The target is a DUF386 domain-containing protein from Carboxylicivirga.

Target sequence: MAIIGTLSTIKDQANNTLFQKAINYLSTTDLDSIFEKVSTNKTVEVEIDGRDSFAIFQTYETKPIAEANMEGHKKYIDIQYIHSGVEQILVAPNSRIIKEGEYDKDKDLHFSKVADYSNFRMNTGMACILYPEDLHAPCISIDAPTKVEKIVIKVAIK

Starting nanobody, numbered sequentially like the target: QLQLVESGGGLVQAGGSLRLSCTASGRTLTMGWFRQGPGKEREFVASILFFEGNAYYADSVKGRFTISRDNAKNTLYLQMNSLKSEDTAVYYCAKSVISIIDDSGLQGYRIDVWGKGTRVTVSS

Predicted complex (target, then binder):
């Protein structure tokens, strides 16, 4: 089940030991200093707990909804946190898949066609938790392309 | 405690090839290779991101060296081709907490763990 809210609300209400290290990382780290080293078309990976939890820092411009492609993961839960900017994310549960694409085990990634989806606005300071059953298309513009600084934390499924 | 153990160093003639290996005692995220030549400071050679899988190289080795990893074996590799006398150094495997990639290549400034090193000598 997708969980969407402010970071503080997720910290208070998503009281899952699986996410505690990731949420603590986002709450206590000087994120601005790390984003100073990230540029468009560059990535930064930061270890939180080995391969069980790590952060991917991303800077990009949002894209039109017509370019949206619904993705899913099988090995990792996503925690996507908007550090600056705004975007839309499209979300659909597995039950809405009408054609599942091939799974790329090296990228932990598949693309699928869905019957329908929900749109969520992700403002600065908001996060979403996306389980493998939560297909999603992030990075979508509200109106025009705008710059976003986002952190995707991967949390391994045991 | 995570440990990194390098192997594959040795004496090789210029123009030759060597393959270095680094085995980690546990599962690691981003790893890379550094080297320290005689009378020089330790310098970045190559790195590879765990999740994105991108590889990055110092200009001095680009096109001659290839980094790769086998995540199932916790092993990092450096294939070194067309070796030059300037490649003579102790080569260190390193694990980074932060892997930063810029236009000039990866600069892994927050090295968490270093290996013991393996010596490569390139003779003329």
């Amino acid at each position: 089940m997708a969980i969407i809210g402010t970071l503080s609300t997720i910290k208070d209400q998503a009281n899952n030991t699986l996410f505690q290290k990731a949420i603590n990382y986002l709450s206590t780290t000087d994120l601005d200093s790390i984003f100073e080293k990230v540029s468009t078309n560059k990535t930064v990976e930061v270890e939180i707990d080995g391969r069980d939890s790590f952060a991917i820092f991303q800077t990009y411009e949002t894209k039109p909804i017509a370019e949206a492609n619904m993705e899913g993961h099988k090995k990792y839960i996503d925690i996507q946190y908007i550090h600056s900017g705004v975007e839309q994310i499209l979300v659909a549960p597995n039950s809405r898949i009408i054609k599942e694409g091939e799974y790329d085990k090296d990228k932990d990634l598949h693309f699928s066609k869905v019957a329908d989806y929900s749109n969520f606005r992700m403002n600065t300071g908001m996060a979403c938790i996306l389980y493998p059953e939560d297909l999603h298309a992030p990075c979508i513009s509200i109106d025009a392309p705008t710059k976003v600084e986002k952190i995707v934390i991967k949390v391994a499924i045991k | 405690q995570l440990q990194l153990v390098e192997s594959g160093g040795g004496l090789v003639q210029a123009g030759g090839s060597l393959r270095l290996s680094c085995t980690a005692s546990g599962r690691t995220l981003t790893m890379g290779w550094f080297r320290q030549g005689p009378g020089k400071e330790r310098e970045f050679v190559a790195s590879i991101l765990f999740f994105e899988g991108n590889a990055y190289y110092a200009d001095s080795v680009k096109g001659r060296f290839t980094i790769s990893r086998d995540n199932a074996k916790n092993t990092l590799y450096l294939q070194m081709n067309s070796l030059k006398s300037e490649d003579t150094a102790v080569y260190y495997c390193a694990k980074s907490v932060i892997s930063i990639i810029d236009d000039s290549g990866l600069q892994g400034y927050r090295i968490d763990v270093w290996g013991k090193g393996t010596r490569v000598t390139v003779s003329s």

Every structure and binding outcome here comes from computation, not experiment.

## Candidate 1: S99F

The binder's S99 forms a backbone-to-backbone hydrogen bond with target E45. Does S99F damage binding?

Result: It does; predicted binding suffers. No reliable pose emerges, perhaps because a bulky ring crowds the paired backbones. The starting design remains the baseline.

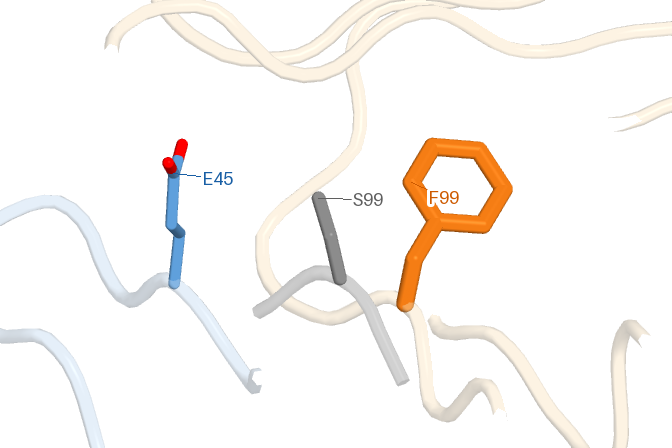
S99F beside target E45, with the old side chain gray, the new one orange and the target blue. The close-ups each come from a single predicted structure, whose polar contacts are dashed; the text counts only contacts that most of the models share.

## Candidate 2: S99K

S99K puts a positive charge on that same partner of target E45. Is binding better or worse than the baseline's?

Result: Worse, by prediction. The binder cannot be placed with confidence, so a nearby opposite charge seems insufficient to make lysine fit.

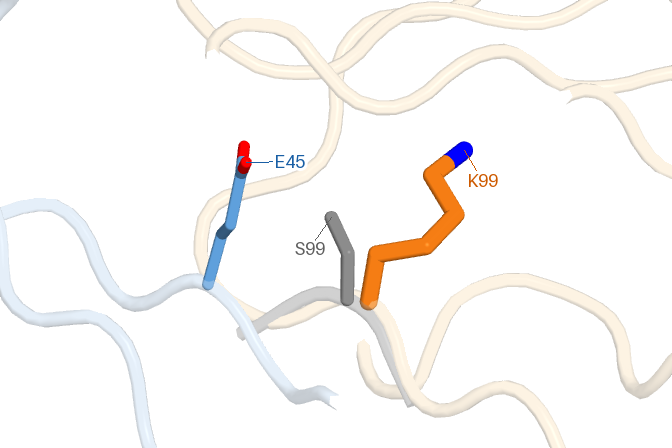
S99K beside target E45.

## Candidate 3: E52N and Q107I

Binder E52 makes a backbone hydrogen bond to target E45, while Q107 has no consistent partner. True or false: would E52N with Q107I cost some binding?

Result: False; predicted binding rises greatly, and this becomes the baseline. N52 grazes target D106 and K107, I107 rests against target K42, and binder R27 gains a salt bridge to target D52. Removing an acid near E45 and adding nonpolar contact with the lysine's stem could both help, but their effects are not separated.

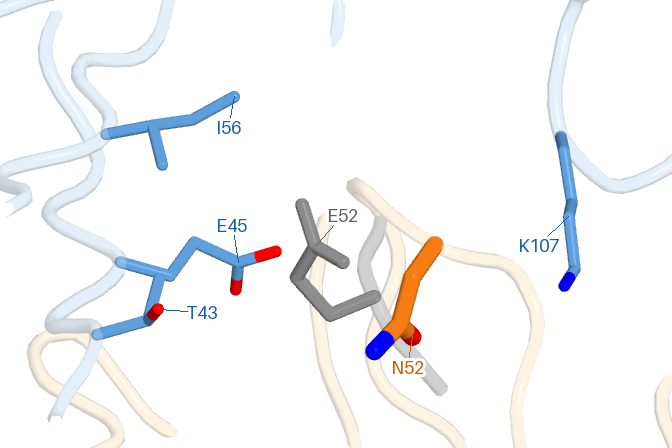
E52N among target T43, E45, I56 and K107.

## Candidate 4: T30S and L49E

Binder T30 hydrogen-bonds to target E45, which L49 only brushes. How do T30S and L49E together affect affinity?

Result: Predicted affinity falls sharply. S30 hardly reaches E45, binder F51 loses its contacts there, and E49 brings a negative charge close. Repulsion is a likely contributor, although either replacement could be responsible.

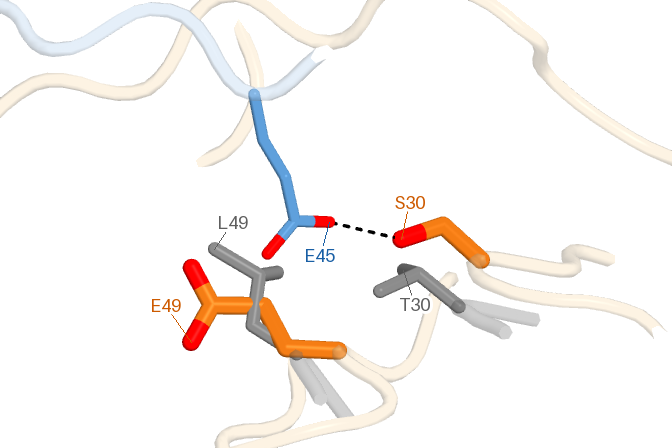
T30S and L49E around target E45.

## Candidate 5: T28D

Binder T28 has a backbone hydrogen bond to target R51. Would ordering T28D give us a better binder?

Result: No, a far worse one is predicted. D28 keeps the bond but forms no salt bridge with the arginine, while binder N71 and N74 gain hydrogen bonds to it. These contacts do not explain the loss.

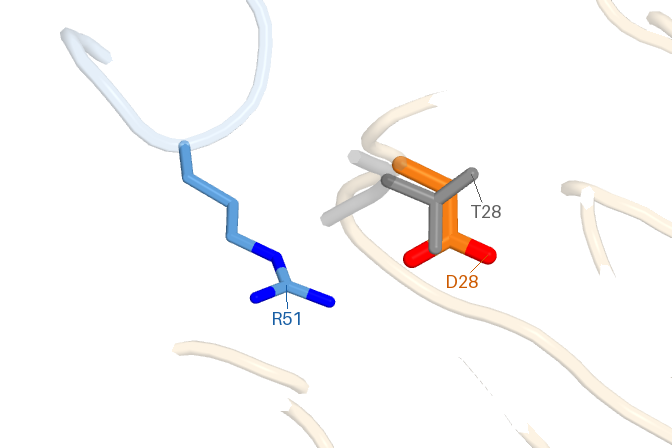
T28D beside target R51.

## Candidate 6: I107D

The binder's I107 lies against target K42. Does I107D harm binding?

Result: It does; modelled binding suffers badly, with no dependable pose. Lysine offers a hydrocarbon stem as well as a charged tip, and this position may be better placed to use the stem.

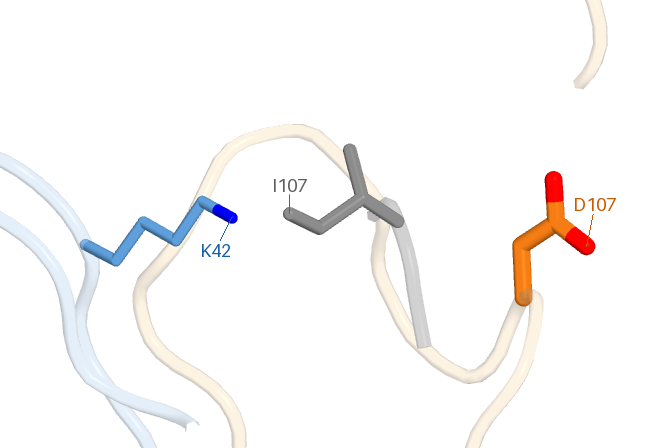
I107D near target K42, overlaid on the earlier design's pose.

## Candidate 7: N52D and K95L

Binder N52 skims target D106 and K107, and binder K95 forms a salt bridge with target E47. Do N52D and K95L leave binding better or worse?

Result: Much worse, the prediction says, and the pose is uncertain. Leucine cannot keep the salt bridge, and aspartate returns an acid to position 52; either might hurt.

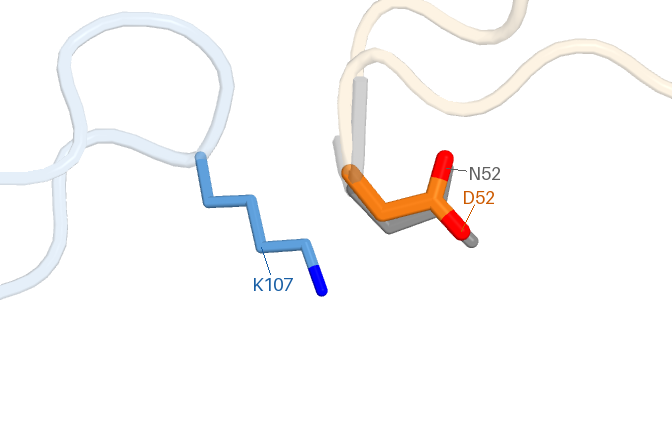
N52D near target K107, overlaid on the earlier design's pose.

## Candidate 8: F51Y and S99K

Binder F51 contacts target T43, E45, F54 and I56, and both it and S99 make backbone hydrogen bonds to E45. Is it true that F51Y with S99K would cost binding?

Result: True; the predicted loss is large, and no convincing pose appears. S99K is unfavorable alone, so this pair tells us little about the tyrosine.

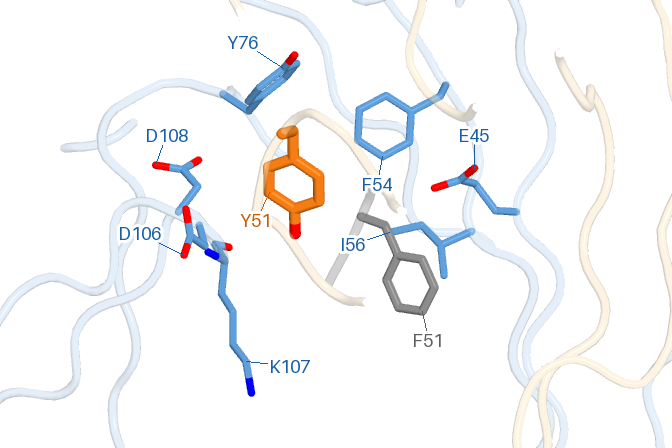
F51Y overlaid on the earlier design's pose, near target E45, F54, I56 and Y76.

## Candidate 9: S99A and I100V

Binder S99 pairs with the backbone of target E45, and I100 leans on target V44. What do S99A and I100V do to affinity?

Result: Computed affinity drops steeply, leaving no trustworthy pose. The replacements remove only a hydroxyl and a methyl group, suggesting that this stretch needs a precise fit at one or both positions.

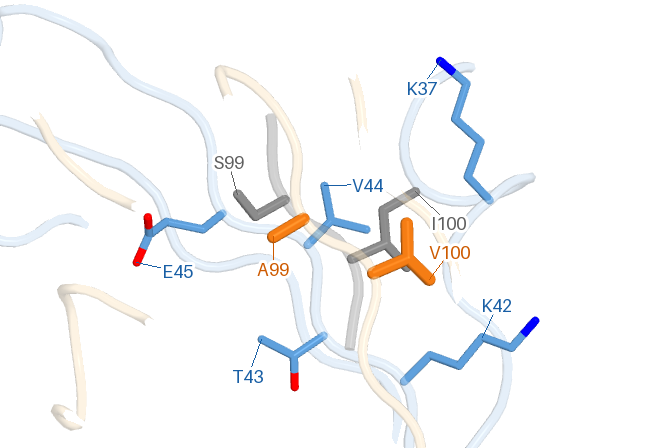
S99A and I100V with target K37, K42, T43, V44 and E45.

## Candidate 10: N54S and I111V

Binder N54 just reaches target K107, and I111 has no regular target contact. Would N54S with I111V make a better binder?

Result: No, a much poorer one is expected, and its placement is unresolved. Such slight original contacts do not account for the drop.

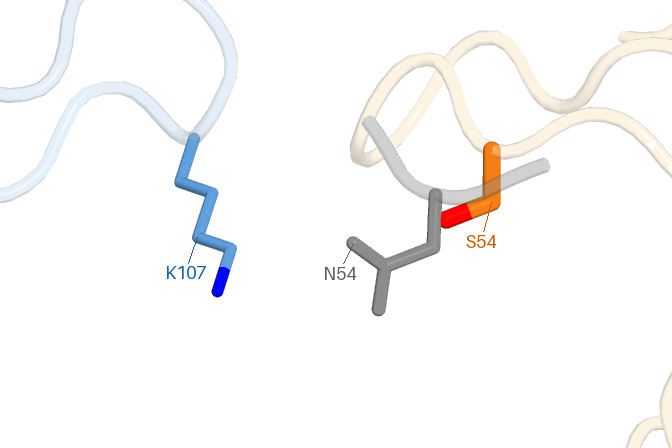
N54S beside target K107.

## Candidate 11: S99R

We return to binder S99 and its backbone bond with target E45. Does S99R weaken binding?

Result: It does; predicted binding declines. R99 keeps the backbone bond and adds a salt bridge to E45, but binder T30 loses its hydrogen bond there and L29 loses contact with target E45 and G50. Accommodating the long side chain may cost more than the bridge repays.

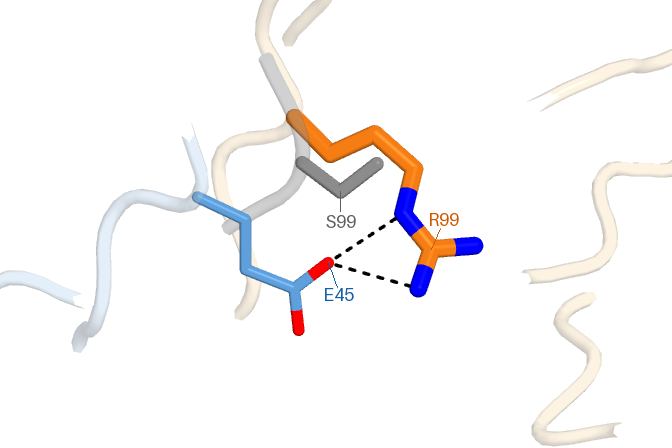
S99R beside target E45.

## Candidate 12: F50W and S99V

Binder F50 sits against target R51, F54 and Y76 and, like S99, makes a backbone hydrogen bond to target E45. Is binding better or worse with F50W and S99V?

Result: Far worse in the prediction, with no settled pose. The larger ring may not fit, or branched valine may disturb the backbone pairing.

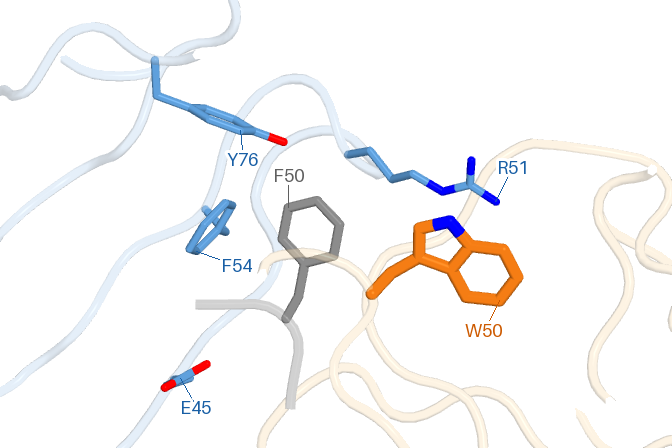
F50W among target E45, R51, F54 and Y76.

## Candidate 13: F50D

F50D exchanges that ring, which touches target R51, F54 and Y76, for a small acid. True or false: does this cost binding?

Result: True, a great deal of predicted binding is lost. D50 forms a salt bridge with R51 but gives up both aromatic neighbors and the backbone bond to target E45. A charge pair apparently cannot replace them.

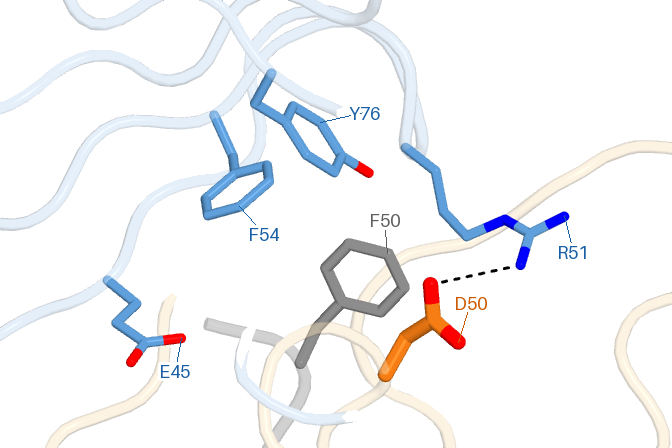
F50D among target E45, R51, F54 and Y76.

## Candidate 14: F51Y

Binder F51 touches target T43, E45, F54 and I56, with a backbone bond to E45. How does F51Y alone affect affinity?

Result: Predicted affinity increases, and this becomes the baseline. Y51 settles against target F54 and Y76. Binder N71 and N74 gain hydrogen bonds to target R51 and I100 reaches target K42, although several E45 contacts disappear. A ring with a polar tip may suit this aromatic patch better. The outcome also implicates S99K in candidate 8.

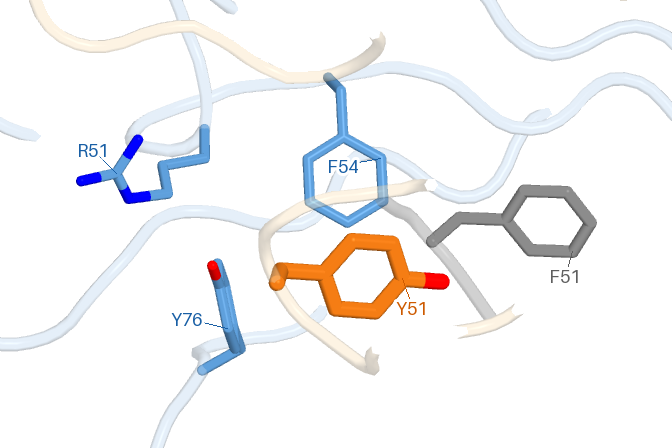
F51Y with target R51, F54 and Y76, the old binder overlaid on the new pose.

## Candidate 15: T28R and V97R

Binder T28 and V97 make backbone hydrogen bonds with target R51 and E47, respectively. Would ordering T28R with V97R improve on the baseline?

Result: No, the predicted binder is far worse. Both bonds persist, and R97 forms no salt bridge with E47. Positive charge near target R51 might be unwelcome, but the contacts show no clear cause.

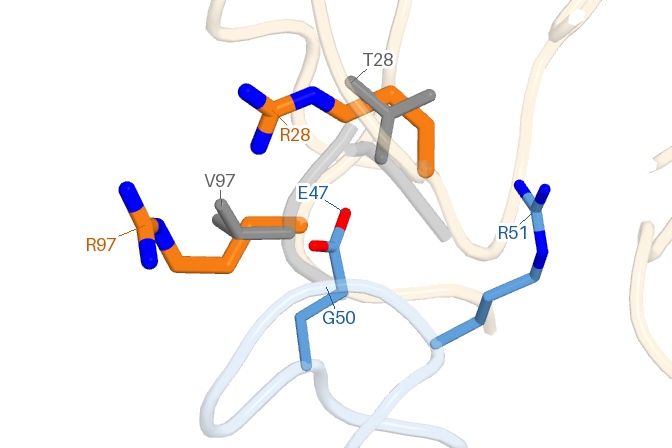
T28R and V97R with target E47, G50 and R51.

## Candidate 16: L49N

Binder L49 makes only glancing contact with target E45. Does L49N damage binding?

Result: It doesn't; predicted binding improves, and the replacement is kept. N49 hydrogen-bonds to E45, binder R27 gains a backbone pairing with target R51, and Y51 reaches target D108. A neutral hydrogen-bond donor probably suits the E45 carboxylate better than leucine or another acid does.

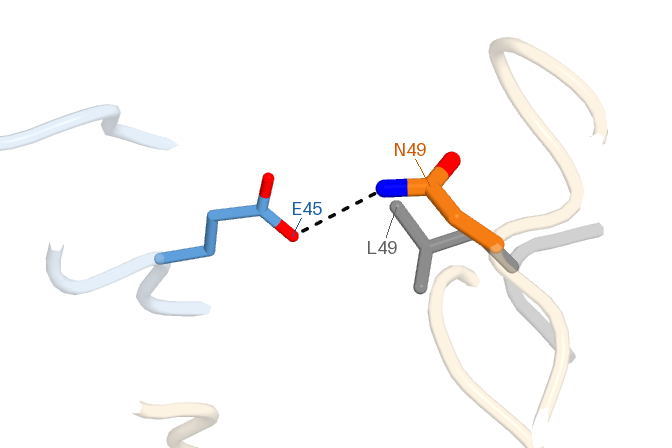
L49N beside target E45.

## What the target wants

The best design overall carries L49N, F51Y, E52N and Q107I, and is predicted to bind far better than the start, with a confidently modelled interface.

Final sequence: QLQLVESGGGLVQAGGSLRLSCTASGRTLTMGWFRQGPGKEREFVASINFYNGNAYYADSVKGRFTISRDNAKNTLYLQMNSLKSEDTAVYYCAKSVISIIDDSGLIGYRIDVWGKGTRVTVSS

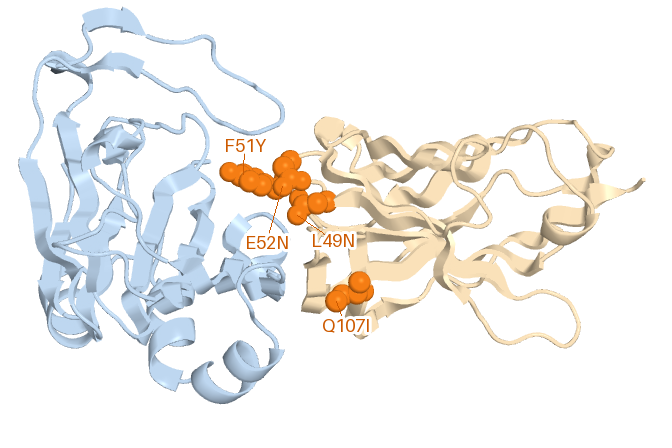
The final complex, target pale blue and binder pale orange, with side chains that differ from the start as orange spheres.

The predictions favor a binder whose V97, S99 and I101 pair backbone to backbone with the target strand at E47, E45 and T43. Serine at 99 fares better than phenylalanine, lysine or arginine. Nonpolar side chains support this pairing, with I98 on target V46, I100 on target K37, K42 and V44, and I107 on target K42. Binder K95 adds a salt bridge to target E47.

They also favor aromatic rings at binder positions 50 and 51: phenylalanine against target R51, and tyrosine against target F54 and Y76, hydrogen-bonding to target K154. Neutral asparagines flank the rings, with N49 bonding to target E45. Binder R27, T28, L29, N71 and N74 gather around target R51.

The predictions argue against adding a charge merely because its opposite lies nearby: T28D, F50D, S99K, S99R and I107D all lower computed binding, even where a salt bridge forms. More tentatively, they discourage placing acids near target E45 or trimming side chains along the paired strand.